Side-chain replacements in a nanobody directed at a bacterial monooxygenase

The target was an antibiotic biosynthesis monooxygenase from Acetobacteraceae, with the sequence: MAGELTVIAELSIPPENREKFLEMCAYDSKHSNADEPDCHSFDVMTSNEDPNLIVLVEIYRDQAAFDVHLKTPHFQKFAEAVKTLGAKENNVRFFTRTAP

The starting nanobody, numbered sequentially rather than by an antibody convention, was: QVQLVESGGGLVQAGGSLRLSCAASGRSFSSYQFGWFRQAPGKEREFVAAINVPIGDTYYADSVKGRFTISRDNAKNTVYLQMNSLKPEDTAVYYCAAIGIYAPLTPDEEDYDYWGQGTQVTVSS

Predicted starting complex, target first:
């Protein structure tokens, strides 16, 4: 509800690494939802217009919960995949939920 | 997109101290990791220190450990490099650089996407 932190990350991926990258996104999503009590959701989306554009929509209780996420083993494995698969972090934005 | 402006450079005697500032403008200061690099005349640019802004983890080149401290002020969107016990070999142009938080913290300059214009530090004997 009010005060929740939403993180919206937009990433581009070289076409040859797209499937492996999506597997790593799903891995990070699965463990974030399962292992982090204060990760409220972690959704992985692909663009209908650009198949190599991936968006992560992550909702956390607050900033401290996101900081915990950044220290998890599953995030560290995902971050290494971002580097090794040549993903480009186009934009990361932070929002505070005001409604519902 | 982040724009970086370094300041605080100048002339200082060996053994002295300086604090460099890297003011970040644009959106999402907390979505970046920051590094300091330096380039002495006629030499390749080299890593100095890095910080992951959200969690505060830091990383230092061996040549500056114990003398330099990287830090952040989130309210001012600024990263600092406190340089103590300065030596003539610390003379260089110092650059602030940034990379996104979804990447590992790295000393490799080719991994950084955004760069400042640099600030000159001169340490006299």
């Amino acid at each position: 509800m009010a005060g929740e932190l939403t993180v919206i990350a937009e990433l581009s991926i070289p076409p040859e690494n797209r499937e492996k990258f999506l597997e790593m996104c799903a891995y990070d999503s699965k463990h974030s939802n399962a292992d982090e009590p204060d990760c409220h959701s972690f959704d992985v989306m692909t663009s209908n217009e650009d198949p190599n554009l991936i968006v992560l929509v992550e909702i956390y209780r607050d900033q401290a919960a996101f900081d915990v996420h950044l220290k998890t083993p599953h995030f560290q494995k995902f971050a290494e995949a971002v580097k090794t698969l040549g993903a480009k972090e186009n934009n990361v934005r932070f929002f505070t939920r005001t409604a519902p | 997109q982040v724009q970086l402006v370094e300041s605080g450079g100048g002339l200082v005697q060996a053994g002295g101290s300086l604090r460099l500032s890297c003011a970040a403008s644009g959106r999402s200061f907390s979505s970046y990791q920051f590094g300091w690099f330096r380039q002495a005349p006629g030499k390749e640019r080299e890593f100095v220190a890095a910080i992951n802004v959200p969690i505060g983890d830091t990383y230092y080149a061996d040549s500056v450990k114990g003398r330099f401290t990287i830090s952040r002020d989130n309210a001012k969107n600024t990263v600092y490099l406190q340089m103590n016990s300065l030596k003539p070999e610390d003379t260089a142009v110092y650059y602030c650089a940034a990379i996104g938080i979804y990447a590992p913290l790295t000393p490799d300059e080719e991994d950084y996407d955004y760069w400042g214009q640099g600030t000159q530090v001169t340490v006299s004997s």

All structures and effects on binding described here were computed, and none has been tested by experiment.

The first variant combined S31L in the nanobody's CDR1 with Y102F in CDR3. S31 had rested on target V92 and F94, while Y102 had lain among target A9, L56, F75, F78, E89 and V92, hydrogen bonding to E58 and, through its backbone, to E89. Predicted binding was weaker, so the starting design remained the incumbent, the best design so far. L31 kept the serine's partners, but F102 shifted toward target L11, A79 and V82 and made neither hydrogen bond. Loss of the tyrosine hydroxyl was a plausible cause, although the leucine may have contributed.

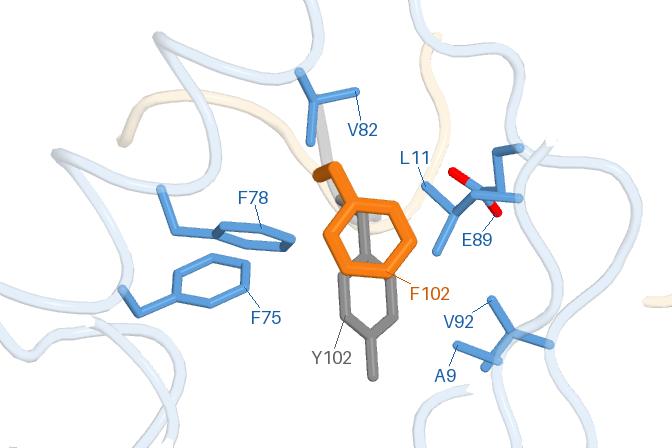
Y102F among target residues including A9, F75, F78 and E89, with the old side chain in gray, the new one in orange and the target in blue. These views use one predicted model apiece and draw its polar contacts as dashes; the text goes by what most predictions agree on, which may be fewer bonds.

S31A was next paired with P104L in CDR3. The serine had touched target V92 and F94, and the proline had packed against A79, E80 and K83 on a target helix. The pair was predicted to be neutral and was not kept. A31 touched only V92, and L104 lay against Q76 and A79. New packing by nanobody S30 on F94 and I101 on V92 may have offset what was lost.

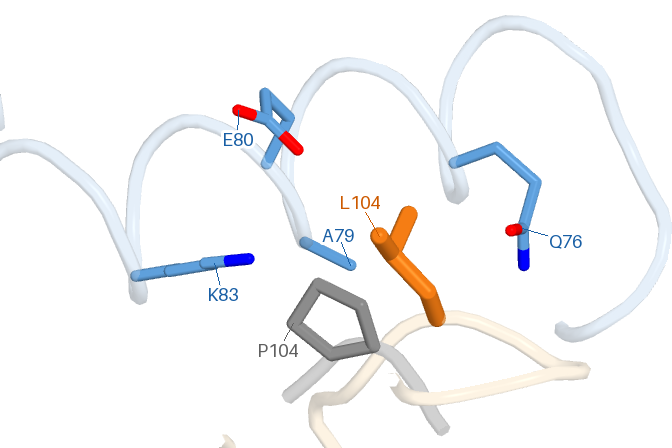
P104L beside target Q76, A79, E80 and K83.

The replacement A103R lengthened a CDR3 residue that had only grazed target A79 and E89. Predicted affinity was higher, and this variant became the incumbent. R103 packed against target V82 and K83 without forming a salt bridge. The likely benefit came from arginine's long hydrocarbon segment, which could cover helix surface beyond the reach of alanine.

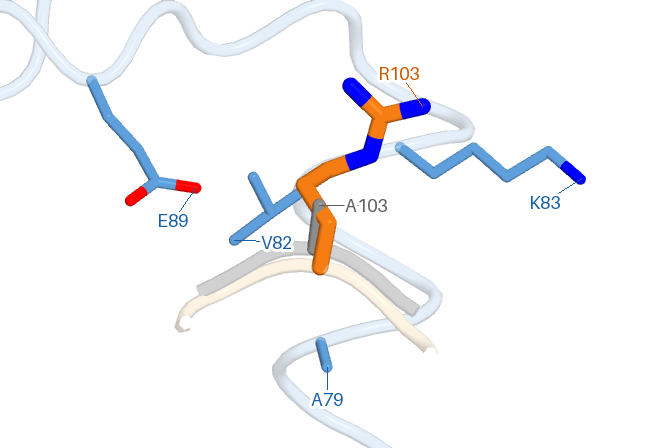
A103R with target A79, V82, K83 and E89.

Y102R and R103F together exchanged the order of aromatic and basic residues in CDR3. Y102 had occupied the pocket lined by target A9, F75, F78 and V92, bonding to E58, and R103 had lain along V82 and K83. The predicted effect was strongly negative. R102 formed salt bridges with E58 and E89 but lost A9 and V92, while F103 touched only K83. Charge pairing apparently could not make up for the altered packing, though either replacement could have been responsible.

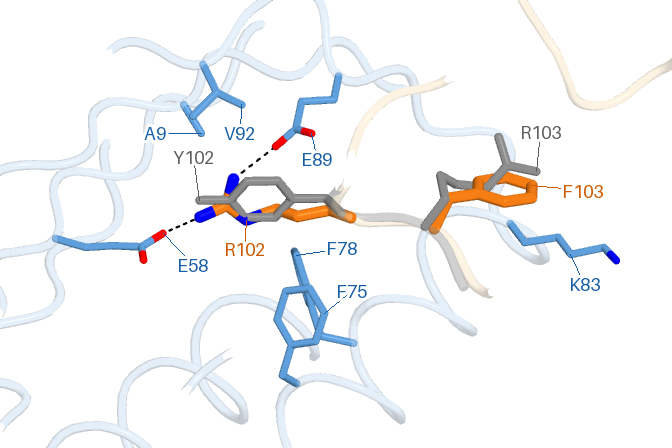
Y102R and R103F with target residues including E58, F75, F78, K83 and E89.

R103S shortened the nanobody side chain that lay against target V82 and K83. The replacement was predicted to be deleterious. S103 merely brushed target F75, Q76 and A79, and its neighbor P104 lost contact with A79. Together with the earlier alanine, this suggested that a short side chain left useful helix surface uncovered.

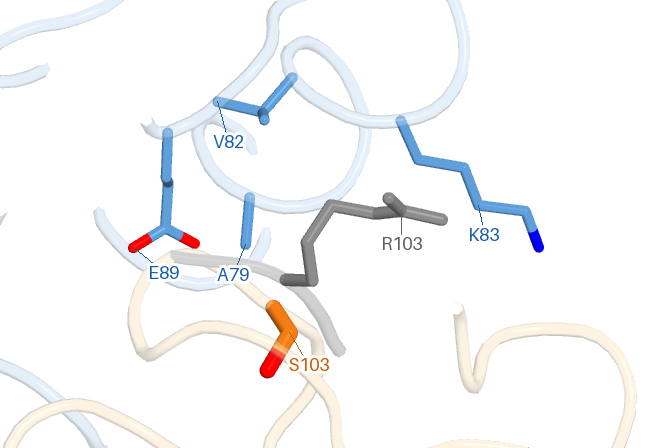
R103S near target A79, V82, K83 and E89.

Another variant joined S30Y in CDR1 to R103N. S30 had packed on target F94, and R103 on V82 and K83. Predicted affinity was lower. Y30 still touched F94, whereas N103 gave up the helix contacts and hydrogen bonded to target E89. The result again fitted a need for length at position 103, but the tyrosine's effect could not be separated.

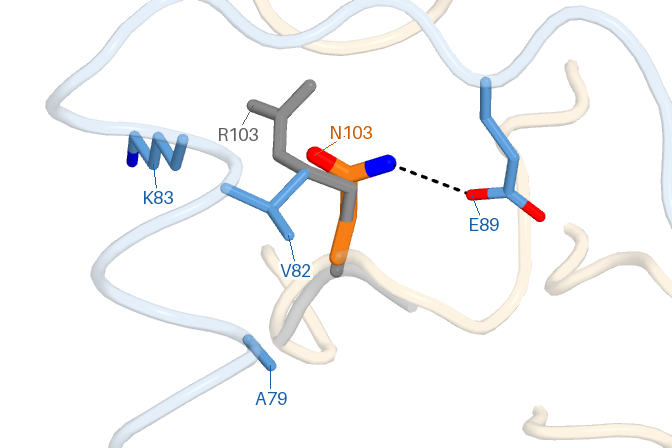
R103N with target A79, V82, K83 and E89.

S28P altered a CDR1 serine that had hydrogen bonded to the backbone of target V92 and packed on F94. Predicted binding was stronger, and the proline was carried forward with R103. P28 lay across V92, R93 and F94 on a target strand, and nanobody R27 gained contacts with target E89, including a salt bridge. Proline offers a nonpolar ring and restricts backbone motion, and either property might have outweighed the lost hydrogen bond.

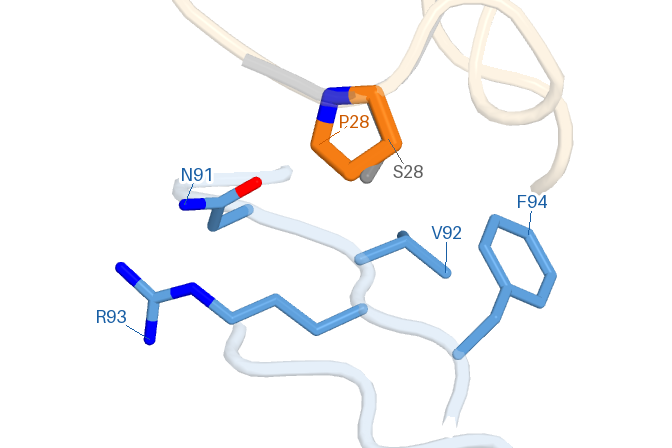
S28P against target N91, V92, R93 and F94.

In CDR2, I55E was combined with D57G. I55 had packed against target L70 and K71, which D57 approached only at K71 and only marginally. Predicted affinity was essentially unchanged, and the incumbent stood. E55 made a backbone hydrogen bond to K71, and G57 had no persistent partner. Nanobody V53 now packed on target D67, L70 and K71, perhaps standing in for the isoleucine.

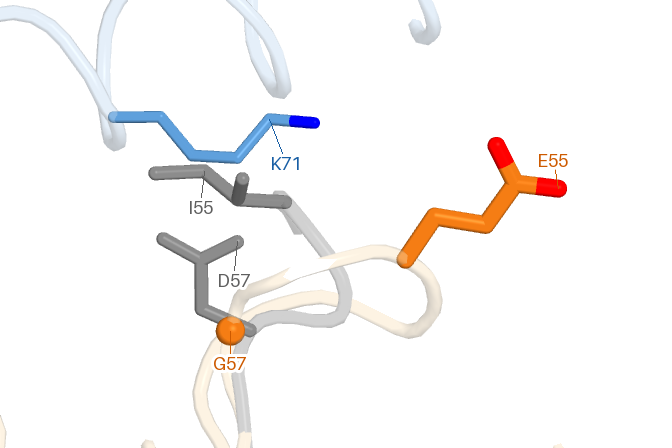
I55E and D57G near target K71, with the earlier nanobody superimposed on the new pose.

S31T added a methyl group to the CDR1 residue resting on target V92 and F94. The predicted effect was negative. T31 retained both partners, but nanobody P28 lost its packing on those same residues, and R27 lost target N91. The branched side chain may have disturbed the seating of the loop, showing how a conservative replacement can act through its neighbors.

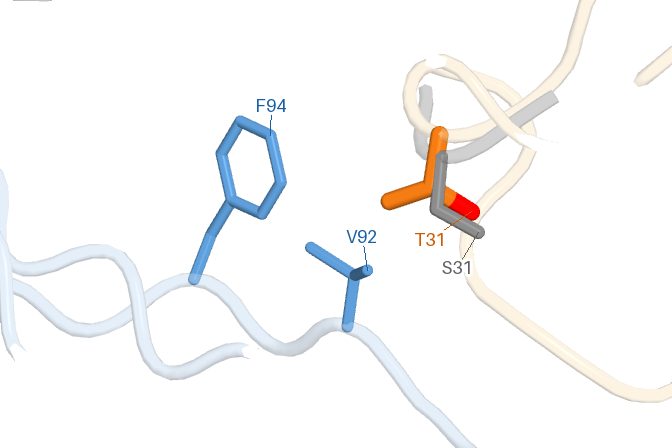
S31T beside target V92 and F94.

P28F and D111E were then introduced together. P28 had spanned target V92, R93 and F94, and D111 in CDR3 had formed a salt bridge with target K83. This combination was predicted to be deleterious. E111 preserved the salt bridge, but F28 touched only R93, and nanobody R27 lost its interactions with target E89. The contacts pointed to a poorer fit of CDR1 without proline, although neither replacement was tested alone.

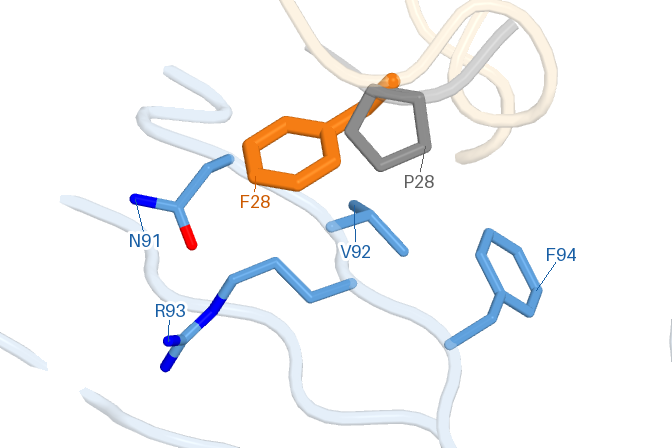
P28F with target N91, V92, R93 and F94.

S30R in CDR1 was paired with P54N in CDR2, at positions that had packed on target F94 and L70, respectively. The predicted effect was positive, and both replacements entered the incumbent. R30 and N54 kept that packing, and each hydrogen bonded to target Q63, while nanobody I101 gained contact with L70. Adding polar partners for the glutamine probably helped, though the credit could not be divided. The gain came despite R27 losing its contacts with target E89.

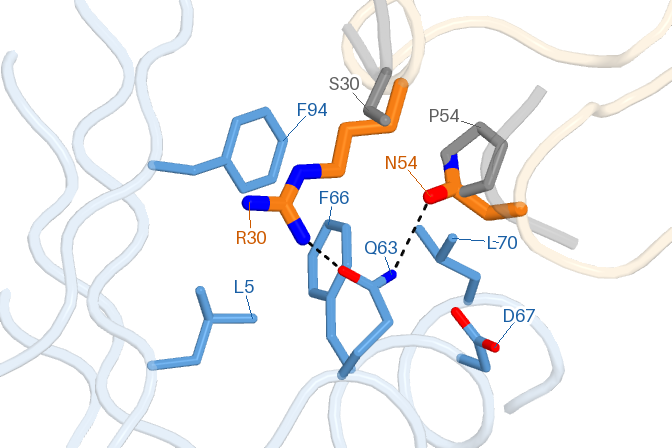
S30R and P54N with target residues including Q63, L70 and F94.

The next variant carried N54H and Y102K. Nanobody N54 had bonded to target Q63 and touched L70, and Y102 had filled the pocket beside F75, F78 and E58. Predicted binding was much weaker. No reliable binding geometry emerged, so new contacts could not be assigned. A flexible, charged lysine would be expected to substitute poorly for an aromatic ring in this pocket, but the histidine might also have interfered.

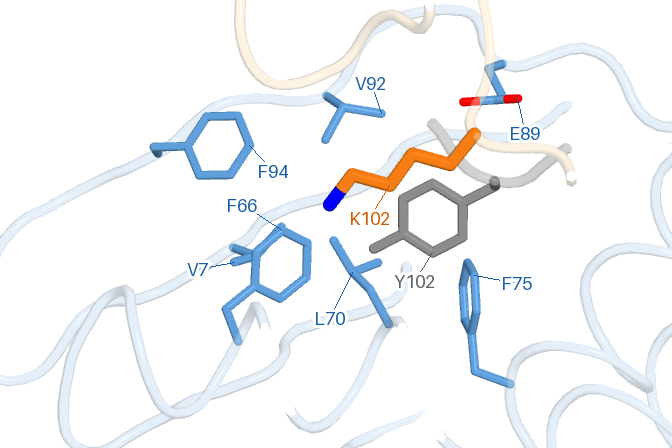
Y102K superimposed on the earlier design's pose, near target residues including F66, F75, E89 and V92.

R27S removed a CDR1 arginine that by now made only glancing contact with target N91. The change was predicted to be neutral and was not adopted. S27 had no lasting contact with the target, consistent with a position that contributed little in this incumbent.

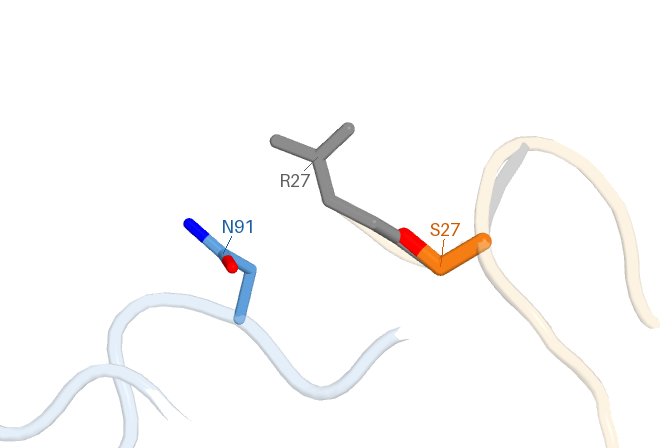
R27S near target N91.

Y102I was combined with D111W in CDR3. The tyrosine had packed in the target pocket and bonded to E58, and the aspartate had paired with target K83. Predicted affinity was far lower. I102 touched target L11, F78, E89 and V92 and kept the backbone bond to E89, but lost A9, F75 and E58. W111 packed on K83 without a salt bridge, and nanobody R30 lost its bond to target Q63. Hydrophobicity alone seemed insufficient at position 102, with the caveat that the tryptophan could share the blame.

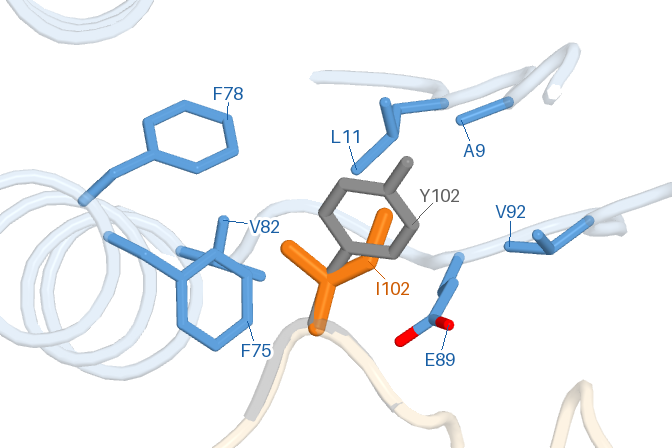
Y102I among target residues including A9, L11, F75, F78 and V92.

S31A returned, this time with D57E in CDR2. S31 had touched target V92 and F94, whereas D57 had no stable partner. The pair was predicted to be beneficial, and the variant became the incumbent. A31 packed only on V92, and E57 likewise made no regular contact with the target. The contacts did not explain the gain, and because S31A had earlier appeared in a neutral pair, neither replacement could be singled out.

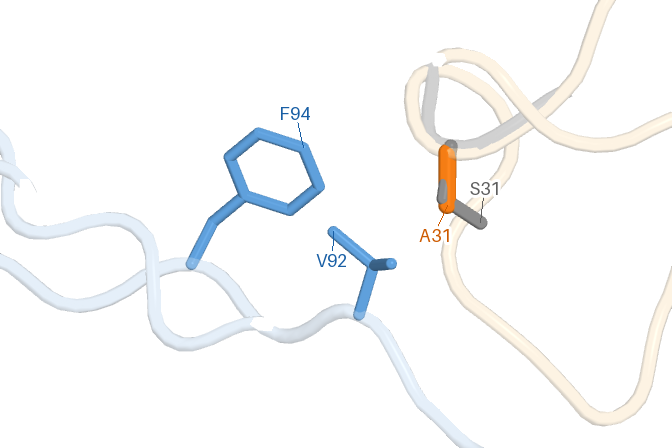
S31A beside target V92 and F94.

R103K exchanged one long basic side chain for another at the CDR3 position lying on target V82 and K83. Predicted binding was about the same, and arginine was retained. K103 still packed on V82, while nanobody Y102 gained contact with V82 and P104 with K83. Arginine's guanidinium group thus appeared unnecessary, although length and positive charge had not been tested separately.

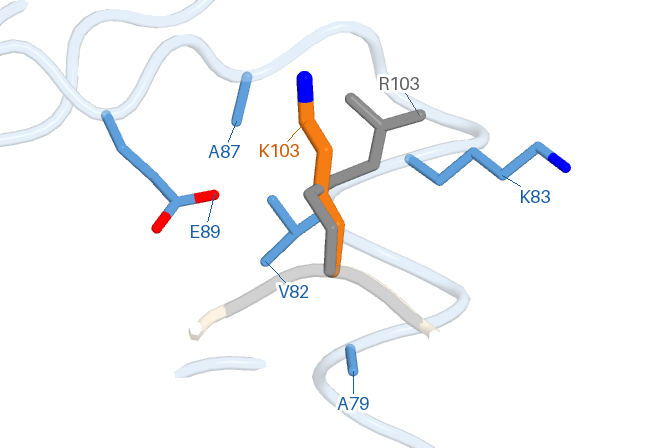
R103K with target residues including V82, K83 and E89.

D111Q removed the charge from the CDR3 residue that formed a salt bridge with target K83. The predicted effect was negligible, and the incumbent was unchanged. Q111 scarcely reached K83, and nanobody P104 traded target E80 for K83. The salt bridge apparently added little, as is common for ion pairs that must compete with water.

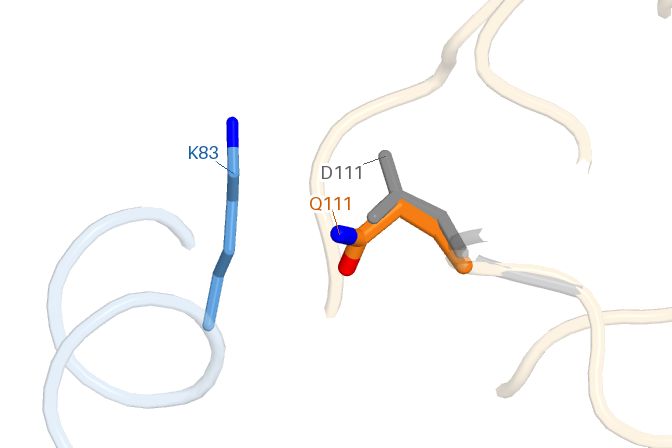
D111Q beside target K83.

Y102D, made on its own, replaced the CDR3 ring that packed on target A9, E58, F75, F78, E89 and V92 and hydrogen bonded to E58. Predicted binding was weaker. D102 kept the backbone bond to E89 but packed only on F78 and E89, with its carboxylate close to that of E89. Lost packing, the missing bond to E58 and charge repulsion were all likely contributors.

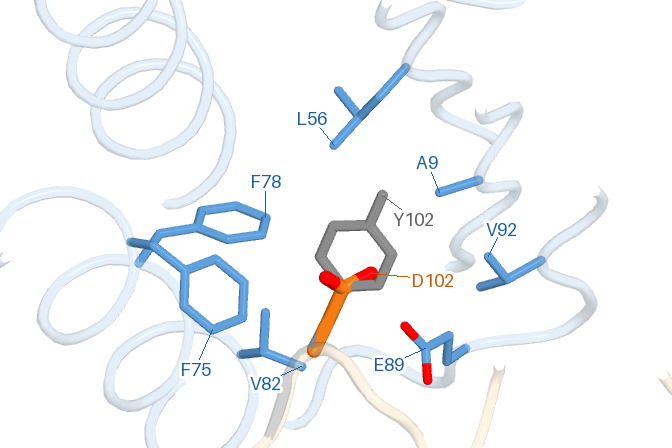
Y102D among target residues including A9, F75, F78, E89 and V92.

N54D placed an acid of nearly identical shape at the CDR2 position that bonded to target Q63 and packed on L70. The predicted effect was negative. D54 preserved both interactions and also touched target F66, but its charge lay near target D67. Repulsion between the two aspartates was the most likely explanation.

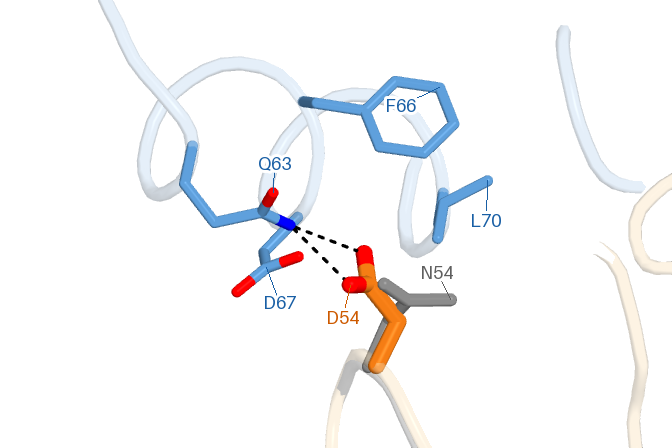
N54D with target Q63, F66, D67 and L70.

The best design overall carried S28P, S30R, S31A, P54N, D57E and A103R. Its interface was modeled with confidence, and its predicted binding was much stronger than that of the starting nanobody. Its sequence was: QVQLVESGGGLVQAGGSLRLSCAASGRPFRAYQFGWFRQAPGKEREFVAAINVNIGETYYADSVKGRFTISRDNAKNTVYLQMNSLKPEDTAVYYCAAIGIYRPLTPDEEDYDYWGQGTQVTVSS

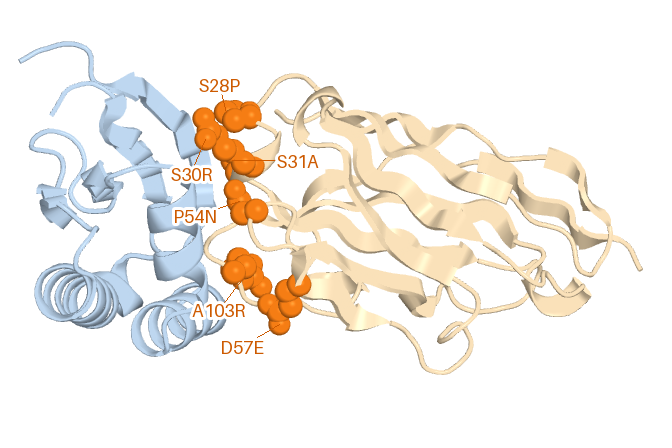
The final complex, with the target in pale blue, the nanobody in pale orange and side chains that differ from the start as orange spheres.

The predictions favored an interface centered on nanobody Y102, with its ring among target A9, F75, F78 and V92, its hydroxyl bonded to E58, and its backbone, like that of I101, bonded to E89. Every variant lacking this tyrosine had lower predicted affinity, although only the aspartate was tested alone. Next to it, position 103 was best served by a long side chain, arginine or lysine, that reached target V82.

Along the target strand bearing V92 and F94, the models favored proline at nanobody position 28 and a small, unbranched residue at 31. Arginine at 30 and asparagine at 54 were favored as a pair, bonding to target Q63 while packing on F94 and L70. Nanobody R27 and the salt bridge from D111 each appeared dispensable. The predictions argued against replacing Y102, shortening residue 103, introducing threonine at 31, and placing an acid at 54 or 102, where it faced target D67 or E89.